# Side-chain chemistry of a minibinder against a Pseudomonas DUF551 protein

The site on this DUF551 domain-containing protein from Pseudomonas posed a problem of mixed chemistry. Aromatic and aliphatic side chains lay among charged ones across several strands and loops, so a binder had to cover nonpolar surface without stranding charges away from water or a partner.

Target sequence, possibly one domain of the protein: MSDWISVNDDRRPEHRCDLLVSVKYIRRHENEDGSPNDEEGSEVAMGEYVPVCNSRDLSYFDSYSSLHGDDWWITHWQPLPAPPTE

Starting binder, 94 residues: SEEARRRAEEIVEEILEEAEELFDRLLRHYKARLTIDSPEEFREDLIRAAKHLIRKAIQKAAEAGLKGKIPEIKEILIEEIAKLMRRAMEALLQ

Modelled complex:
Amino acid sequence: MSDWISVNDDRRPEHRCDLLVSVKYIRRHENEDGSPNDEEGSEVAMGEYVPVCNSRDLSYFDSYSSLHGDDWWITHWQPLPAPPTE
Amino acid sequence: SEEARRRAEEIVEEILEEAEELFDRLLRHYKARLTIDSPEEFREDLIRAAKHLIRKAIQKAAEAGLKGKIPEIKEILIEEIAKLMRRAMEALLQ
């Protein structure tokens, strides 16, 4: 099983690159009486490492998915697997 | 509760401090290498950074047990970060 790297870890890719990200989300719903009934979960998406100004100190991760809903954040990343070899 | 409100305010302040620092470093980077495309590229970078910072605030709130405060935190941050972005854009052209 591949190891996920926390976004709080000091490790970073060397350059801007595509990768896998692990995302947590909260989807806001309401009960009929108006009280909150939020849906929480996790999912994997394709994403990106973004070193702002080519600096690891200003780097962050992003997700290419538009389907996470209103409230979400990235918790982990890992490199894309290599393509299969024949 | 008063404790939850206080922690939510701390999250907002921490994120705004990060925004000021990040936008200042972006501004300095762009001022050192101005080109005809720099205002649009700078604006795009500010927007992406702002979205990242808001997601970071959401994470901090969720981890602090403040999921119910997330909409309020987002509303405050969107307004305050927009002010910082406007100031940064104005400063680019000075």

All structures and effects on binding were computed predictions rather than measurements.

In the starting model, binder helix 1 lay along the target loop carrying Val52, Cys53 and Leu58. Helix 2 crossed the target's strand residues Tyr60, Trp72 and Trp73, and helix 3 met target Ile26, Arg28, Glu40 and Asp71. Each trial was built on, and compared with, the best design so far, called the baseline.

## Helices 2 and 3 against the target strands

For the Q59R variant, binding to the target probably improved. On binder helix 2, Gln59 had rested against target Trp73. Arginine kept that contact, reached target Val7 and hydrogen-bonded to target Asn8, suggesting that its longer chain could cover the ring while delivering a polar tip to the loop beyond. A close approach between binder Arg48 and the similarly charged target Arg16 also disappeared. This variant became the baseline.

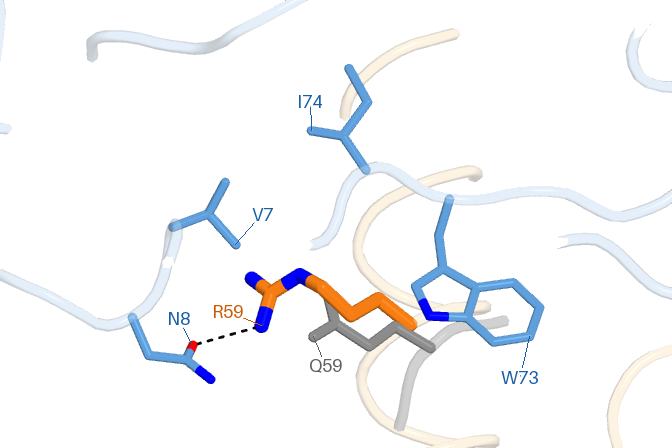
Q59R is shown beside target Val7, Asn8 and Trp73, with the old side chain gray, the new one orange and target residues blue. In every panel, a dashed line is a polar contact in that particular model; the text goes by what most predictions agree on, which may be fewer bonds.

L22W/K67M/P71D in the binder was expected to leave affinity for the target about the same. On helix 1, Trp22 kept target Leu58 but exchanged Val52 for Ser59 and Tyr60. On helix 3, Met67 still touched target Ile26 but lost the lysine's salt bridge to Glu40 and the backbone hydrogen bond to Arg28. Replacing binder Pro71 with aspartate turned packing against target Arg28 into a salt bridge, while placing a negative charge near the target's own Asp71. Gains and losses may have cancelled, and the edits were not kept.

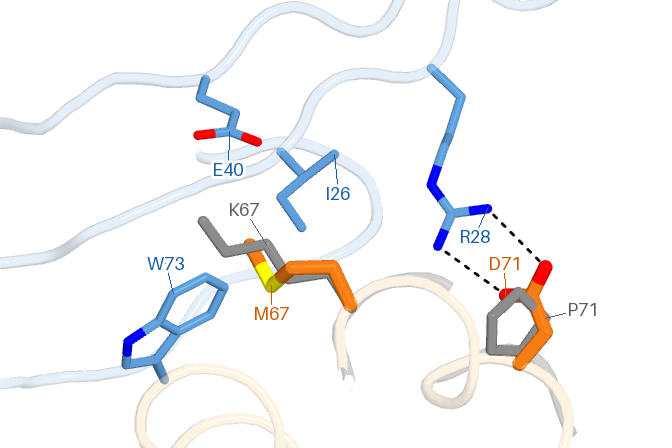
K67M and P71D are shown with target Ile26, Arg28, Glu40 and Trp73.

When E17R/R59Q/K67I was applied, contact with the target was predicted to weaken. Binder position 17, on helix 1, had no lasting partner in either form. Binder Ile67 retained the contact with target Ile26 and the backbone bond to Arg28, but could not pair with Glu40. The return to Gln59 gave up target Val7 and Asn8 and, judging from the first trial, probably contributed to the decline. The baseline kept Arg59.

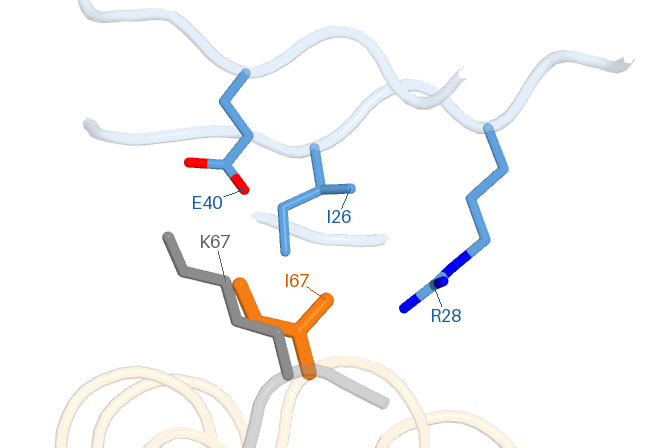
K67I is shown with target Ile26, Arg28 and Glu40.

## Helices 1 and 2 around the target's Leu58 loop

Given E21R/A49V/H52V, the binder was predicted to bind the target worse. Binder position 21 lost its contact with target Leu58. On helix 2, Val49 lost the alanine's glancing contact with target Tyr60, whereas valine at 52 lay against that ring as histidine had. Binder Leu22 and Leu26 both left target Val52, although binder Asp45 reached it and Arg25 paired with target Asp57. No single edit could be blamed for this rearrangement, and none was retained.

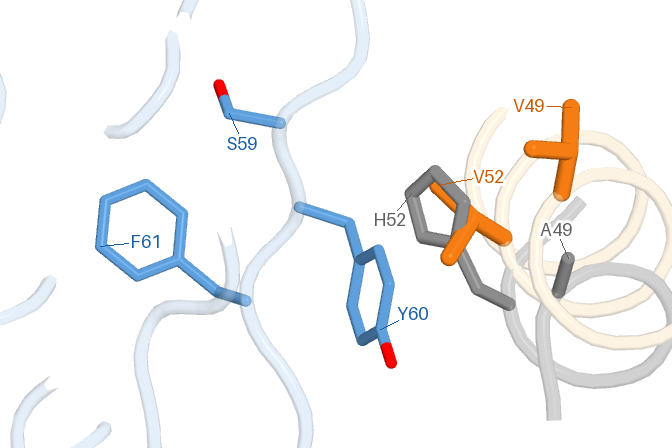
H52V and A49V are shown with target Ser59, Tyr60 and Phe61.

Upon L22K, the complex with the target was predicted to form less readily. Binder Leu22 had sat against target Val52 and Leu58. Lysine kept Leu58 and hydrogen-bonded to the backbone of target Asp57, which also formed a salt bridge with binder Arg25. However, binder positions 22 and 26 both lost target Val52. The new polar contacts apparently did not repay the lost hydrophobic packing, so Leu22 stayed.

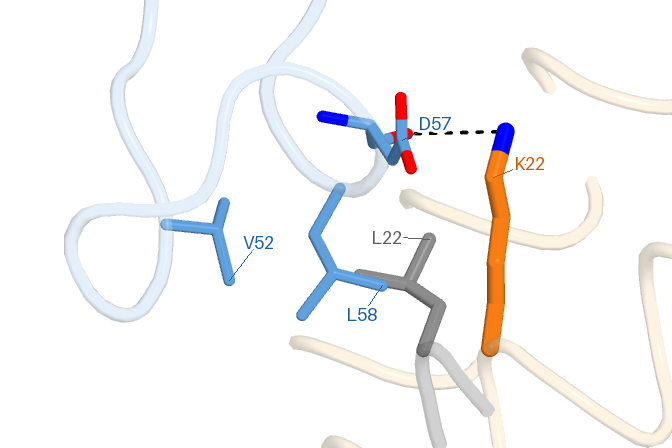
L22K is shown with target Val52, Asp57 and Leu58.

For the A49W/R55M/A62V variant, binding probably deteriorated. All three edits lay on helix 2. Where Ala49 had only grazed target Tyr60, tryptophan spread over target Val52, Leu58, Ser59 and Tyr60, while binder Leu26 lost target Val52. Binder Met55 preserved the arginine's packing against target Trp72 and Trp73, and binder Val62 remained on Trp73. Added bulk or the lost charge might have been responsible, but the contacts did not settle this. The baseline was unchanged.

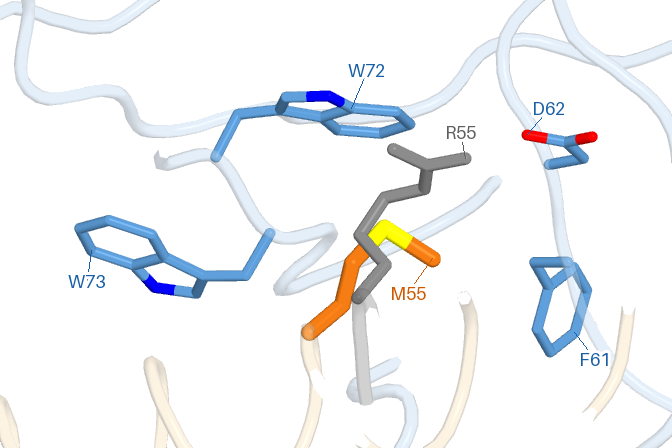
R55M is shown with target Asp62, Trp72 and Trp73.

E21A in the binder was expected to leave affinity essentially intact. Shortening this helix 1 side chain removed its contact with target Leu58, and binder Arg25 lost a hydrogen bond to target Ser55. Neither interaction seemed to contribute much. With no gain predicted, Glu21 was retained.

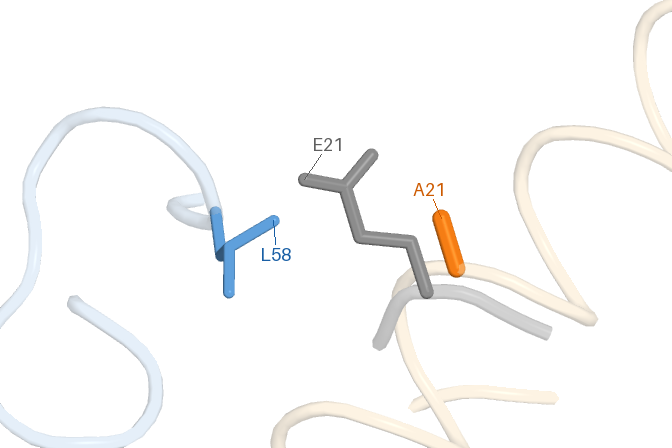
E21A is shown beside target Leu58.

## The aromatic surface at target Tyr60, Trp72 and Trp73

When H52Y/A62I/K74Y was applied, the computed association weakened sharply. In the baseline, binder His52 met target Tyr60, binder Ala62 met target Trp73, and Lys74 on helix 3 formed a salt bridge with target Asp71. The variant could not be placed reliably on the target, so its contacts were unknown. Crowding on helix 2 and removal of the charge pair were both plausible causes. The edits were discarded.

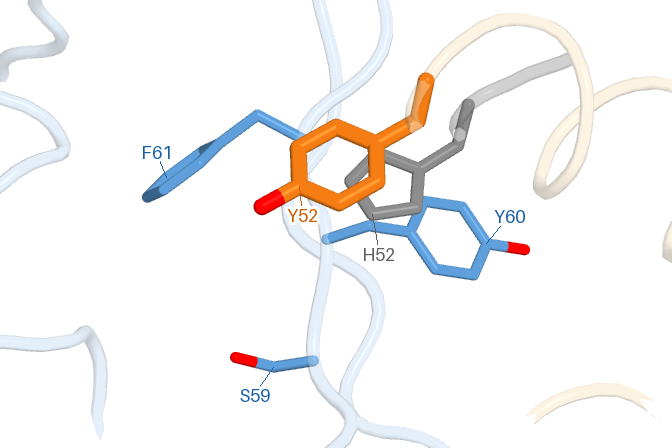
H52Y is shown with target Ser59, Tyr60 and Phe61.

Given E21F/H52K/R59F, the binder was predicted to bind far worse. Binder Phe21 left target Leu58 and only brushed Asp57. Binder Lys52 stayed on target Tyr60, adding Ser59 and a hydrogen bond to the Asp57 backbone. Binder Phe59 covered target Val7, Trp73 and Thr75 but lacked the arginine's hydrogen bond to Asn8. Binder Leu22 and Leu26 again lost target Val52. These losses may have outweighed the new contacts, though the edits were not separated, and none was carried forward.

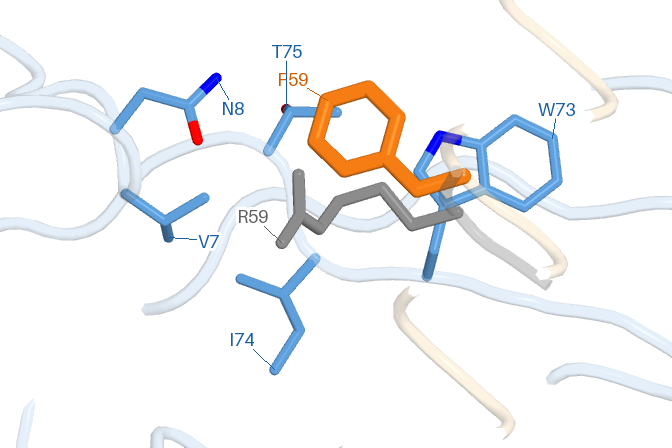
R59F is shown with target Val7, Asn8, Trp73 and Thr75.

Upon I70K, the modelled complex formed far less readily. Ile70, on binder helix 3, had made only marginal contact with target Ile26, Arg28 and Asp71, and lysine merely skimmed target Ile26 and Trp73. Nearby, however, binder Lys67 lost both its packing against target Ile26 and its backbone bond to Arg28. The isoleucine may have helped seat helix 3, a role that a charged side chain would fill poorly. Ile70 was kept.

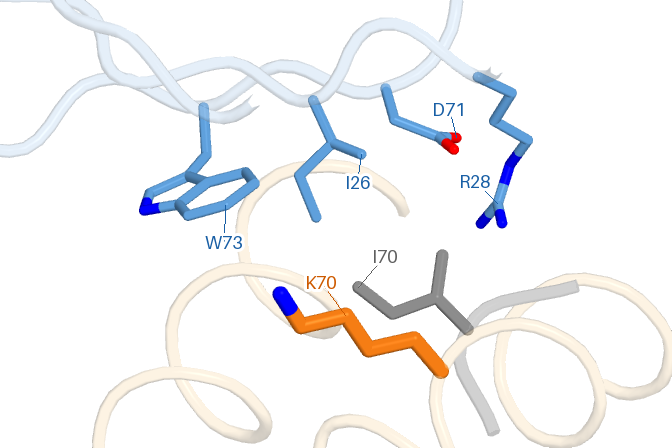
I70K is shown with target Ile26, Arg28, Asp71 and Trp73.

For the H52F variant, binding probably deteriorated greatly. Phenylalanine lay against target Tyr60 just as binder His52 had, so the contacts did not explain the result. A larger, wholly nonpolar ring may have fitted this part of helix 2 poorly, even though it faced an aromatic partner. The baseline retained histidine.

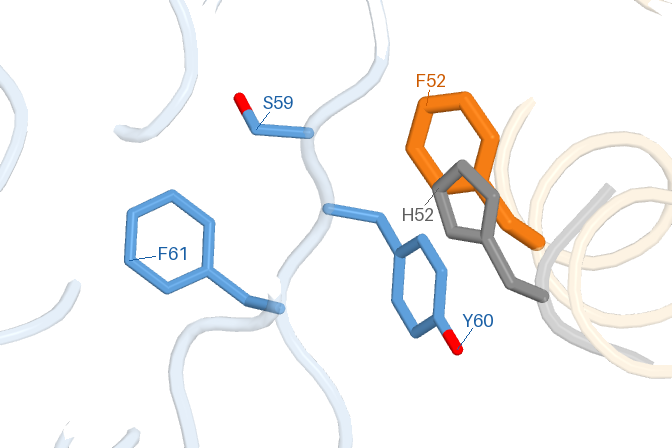
H52F is shown with target Ser59, Tyr60 and Phe61.

R55L in the binder was expected to lower affinity. Arg55, on helix 2, had spanned target Trp72 and Trp73, whereas leucine reached only Trp72. Binder Lys51 gained contact with target Trp72 and a salt bridge to Asp62, but this did not compensate. Arginine's length and flat, positively charged tip probably suited the electron-rich tryptophan rings better than a short aliphatic branch. The edit was dropped.

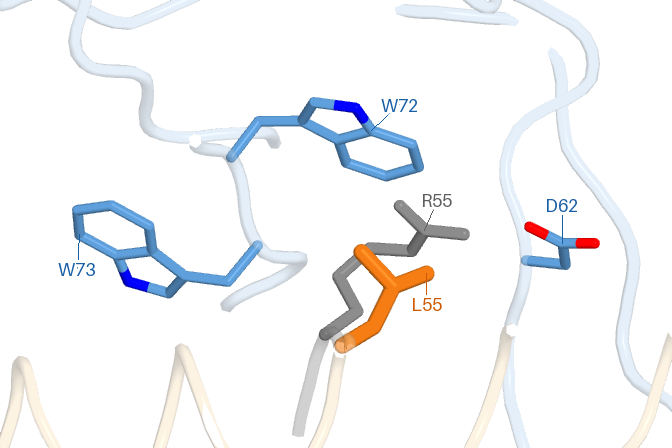
R55L is shown with target Asp62, Trp72 and Trp73.

## The junction of helices 2 and 3, and the flank near target Tyr60

When I58M/K67I/G68R was applied, contact with the target was predicted to strengthen. On helix 2, Ile58 had touched target Trp73, and methionine extended this packing to target Asp71. On helix 3, Ile67 kept target Ile26 while giving up the links to Glu40 and Arg28. Binder Arg68 grazed target Pro36, where glycine had had no stable partner, and binder Ile70 settled against target Trp73. Closer packing around that ring may have outweighed the lost polar bonds, although this trial alone could not apportion credit. All three edits joined Arg59 in the new baseline.

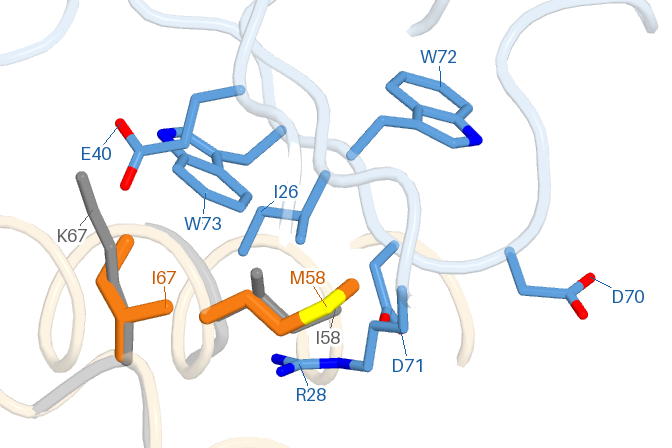
K67I and I58M are shown with target Ile26, Arg28, Glu40, Asp71 and Trp73.

Given E21D, the binder was predicted to bind much as before. The shorter acid kept the charge of binder Glu21 but scarcely reached target Leu58. As with alanine, reducing this helix 1 contact seemed to cost little. The baseline stood.

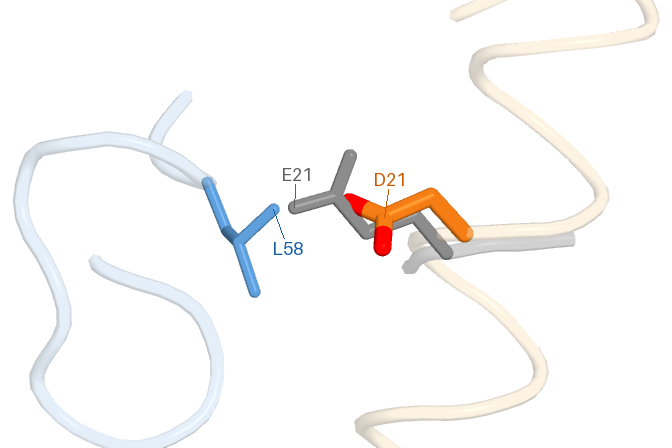
E21D is shown beside target Leu58.

Upon R48V, the complex was predicted to form less readily. In this baseline, Arg48 on binder helix 2 formed salt bridges with target Glu48 and Asp62, despite lying near target Arg16. Valine removed attraction and repulsion alike and leaned on target Tyr60, while binder Ile67 gained target Trp73. The salt bridges were apparently worth more than the added packing and the relief from like charge, so Arg48 remained.

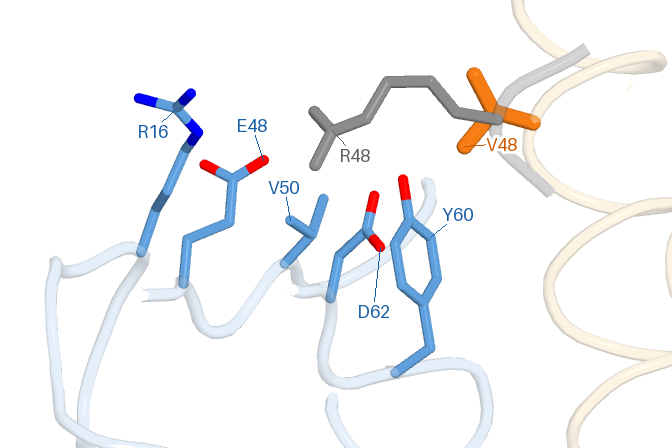
R48V is shown with target Arg16, Glu48, Tyr60 and Asp62.

For the H52A variant, binding probably persisted about unchanged. Even alanine touched target Tyr60, and binder Arg48 added packing against target Asp62. Set beside H52F, this suggested that binder position 52 did not need histidine's ring or polarity, but had little tolerance for a larger side chain. The edit was not adopted.

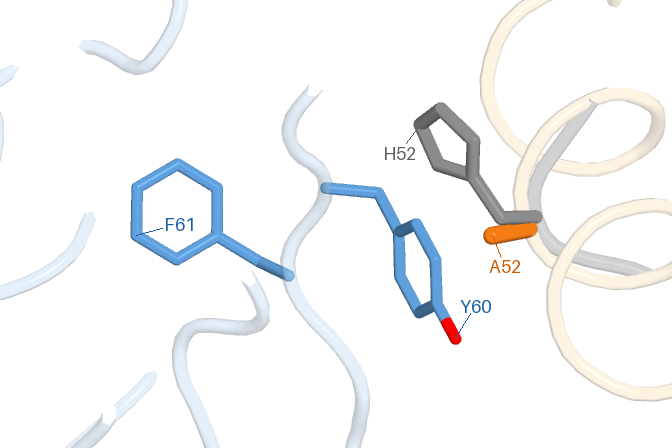
H52A is shown with target Tyr60 and Phe61.

M58I in the binder was expected to lower affinity. The restored isoleucine kept target Trp73 but lost Asp71. Binder Ile70 also came away from target Trp73, and binder Arg48 lost its salt bridges. Because Ile67 and Arg68 remained in the binder, this reversal isolated a contribution from Met58, whose flexible, unbranched chain may have let helices 2 and 3 sit more snugly on the target. Methionine was retained.

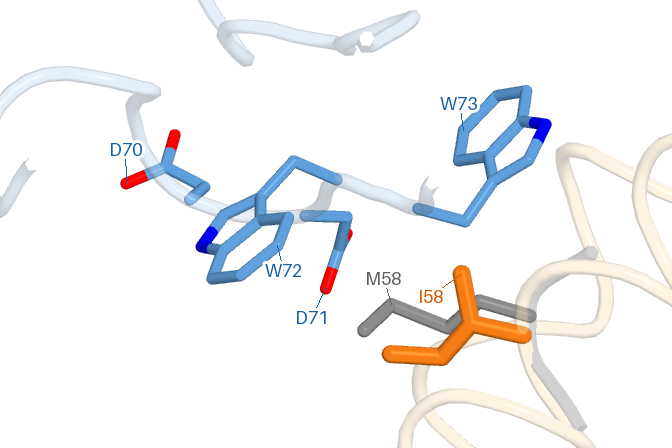
M58I is shown with target Asp70, Asp71, Trp72 and Trp73.

## The interface as a whole

The best design carried I58M/Q59R/K67I/G68R. It was predicted to bind far better than the starting design, and its interface was modelled with confidence.

Final binder sequence: SEEARRRAEEIVEEILEEAEELFDRLLRHYKARLTIDSPEEFREDLIRAAKHLIRKAMRKAAEAGLIRKIPEIKEILIEEIAKLMRRAMEALLQ

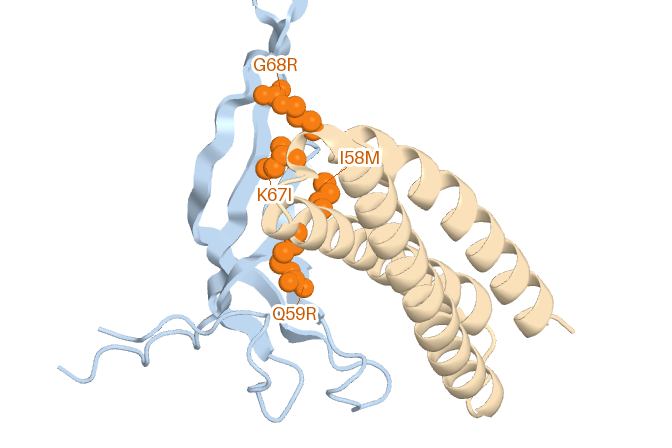
The final complex is shown with the target pale blue, the binder pale orange and the side chains changed by I58M/Q59R/K67I/G68R as orange spheres.

The predictions favored long side chains on binder helix 2, each matched to its surroundings. Met58 packed against target Asp71 and Trp73, and Arg59 linked that tryptophan to target Val7 and Asn8. Binder Arg55 covered both target tryptophans and, in the final model, paired with target Asp62, while binder Arg48 bridged target Glu48 and Asp62. On either side, the predictions favored nonpolar support from binder Leu22 against target Val52 and Leu58, and from binder Ile70 beside target Trp73.

Binder position 21 tolerated alanine or aspartate, and position 52 accepted histidine or alanine. The salt bridge from binder position 67 appeared dispensable alongside other edits, although neither Ile67 nor Arg68 was shown to help alone. The predictions disfavored lysine at binder positions 22 and 70, short aliphatic replacements for Arg48 and Arg55, and phenylalanine at 52, with I70K and H52F the most costly single edits.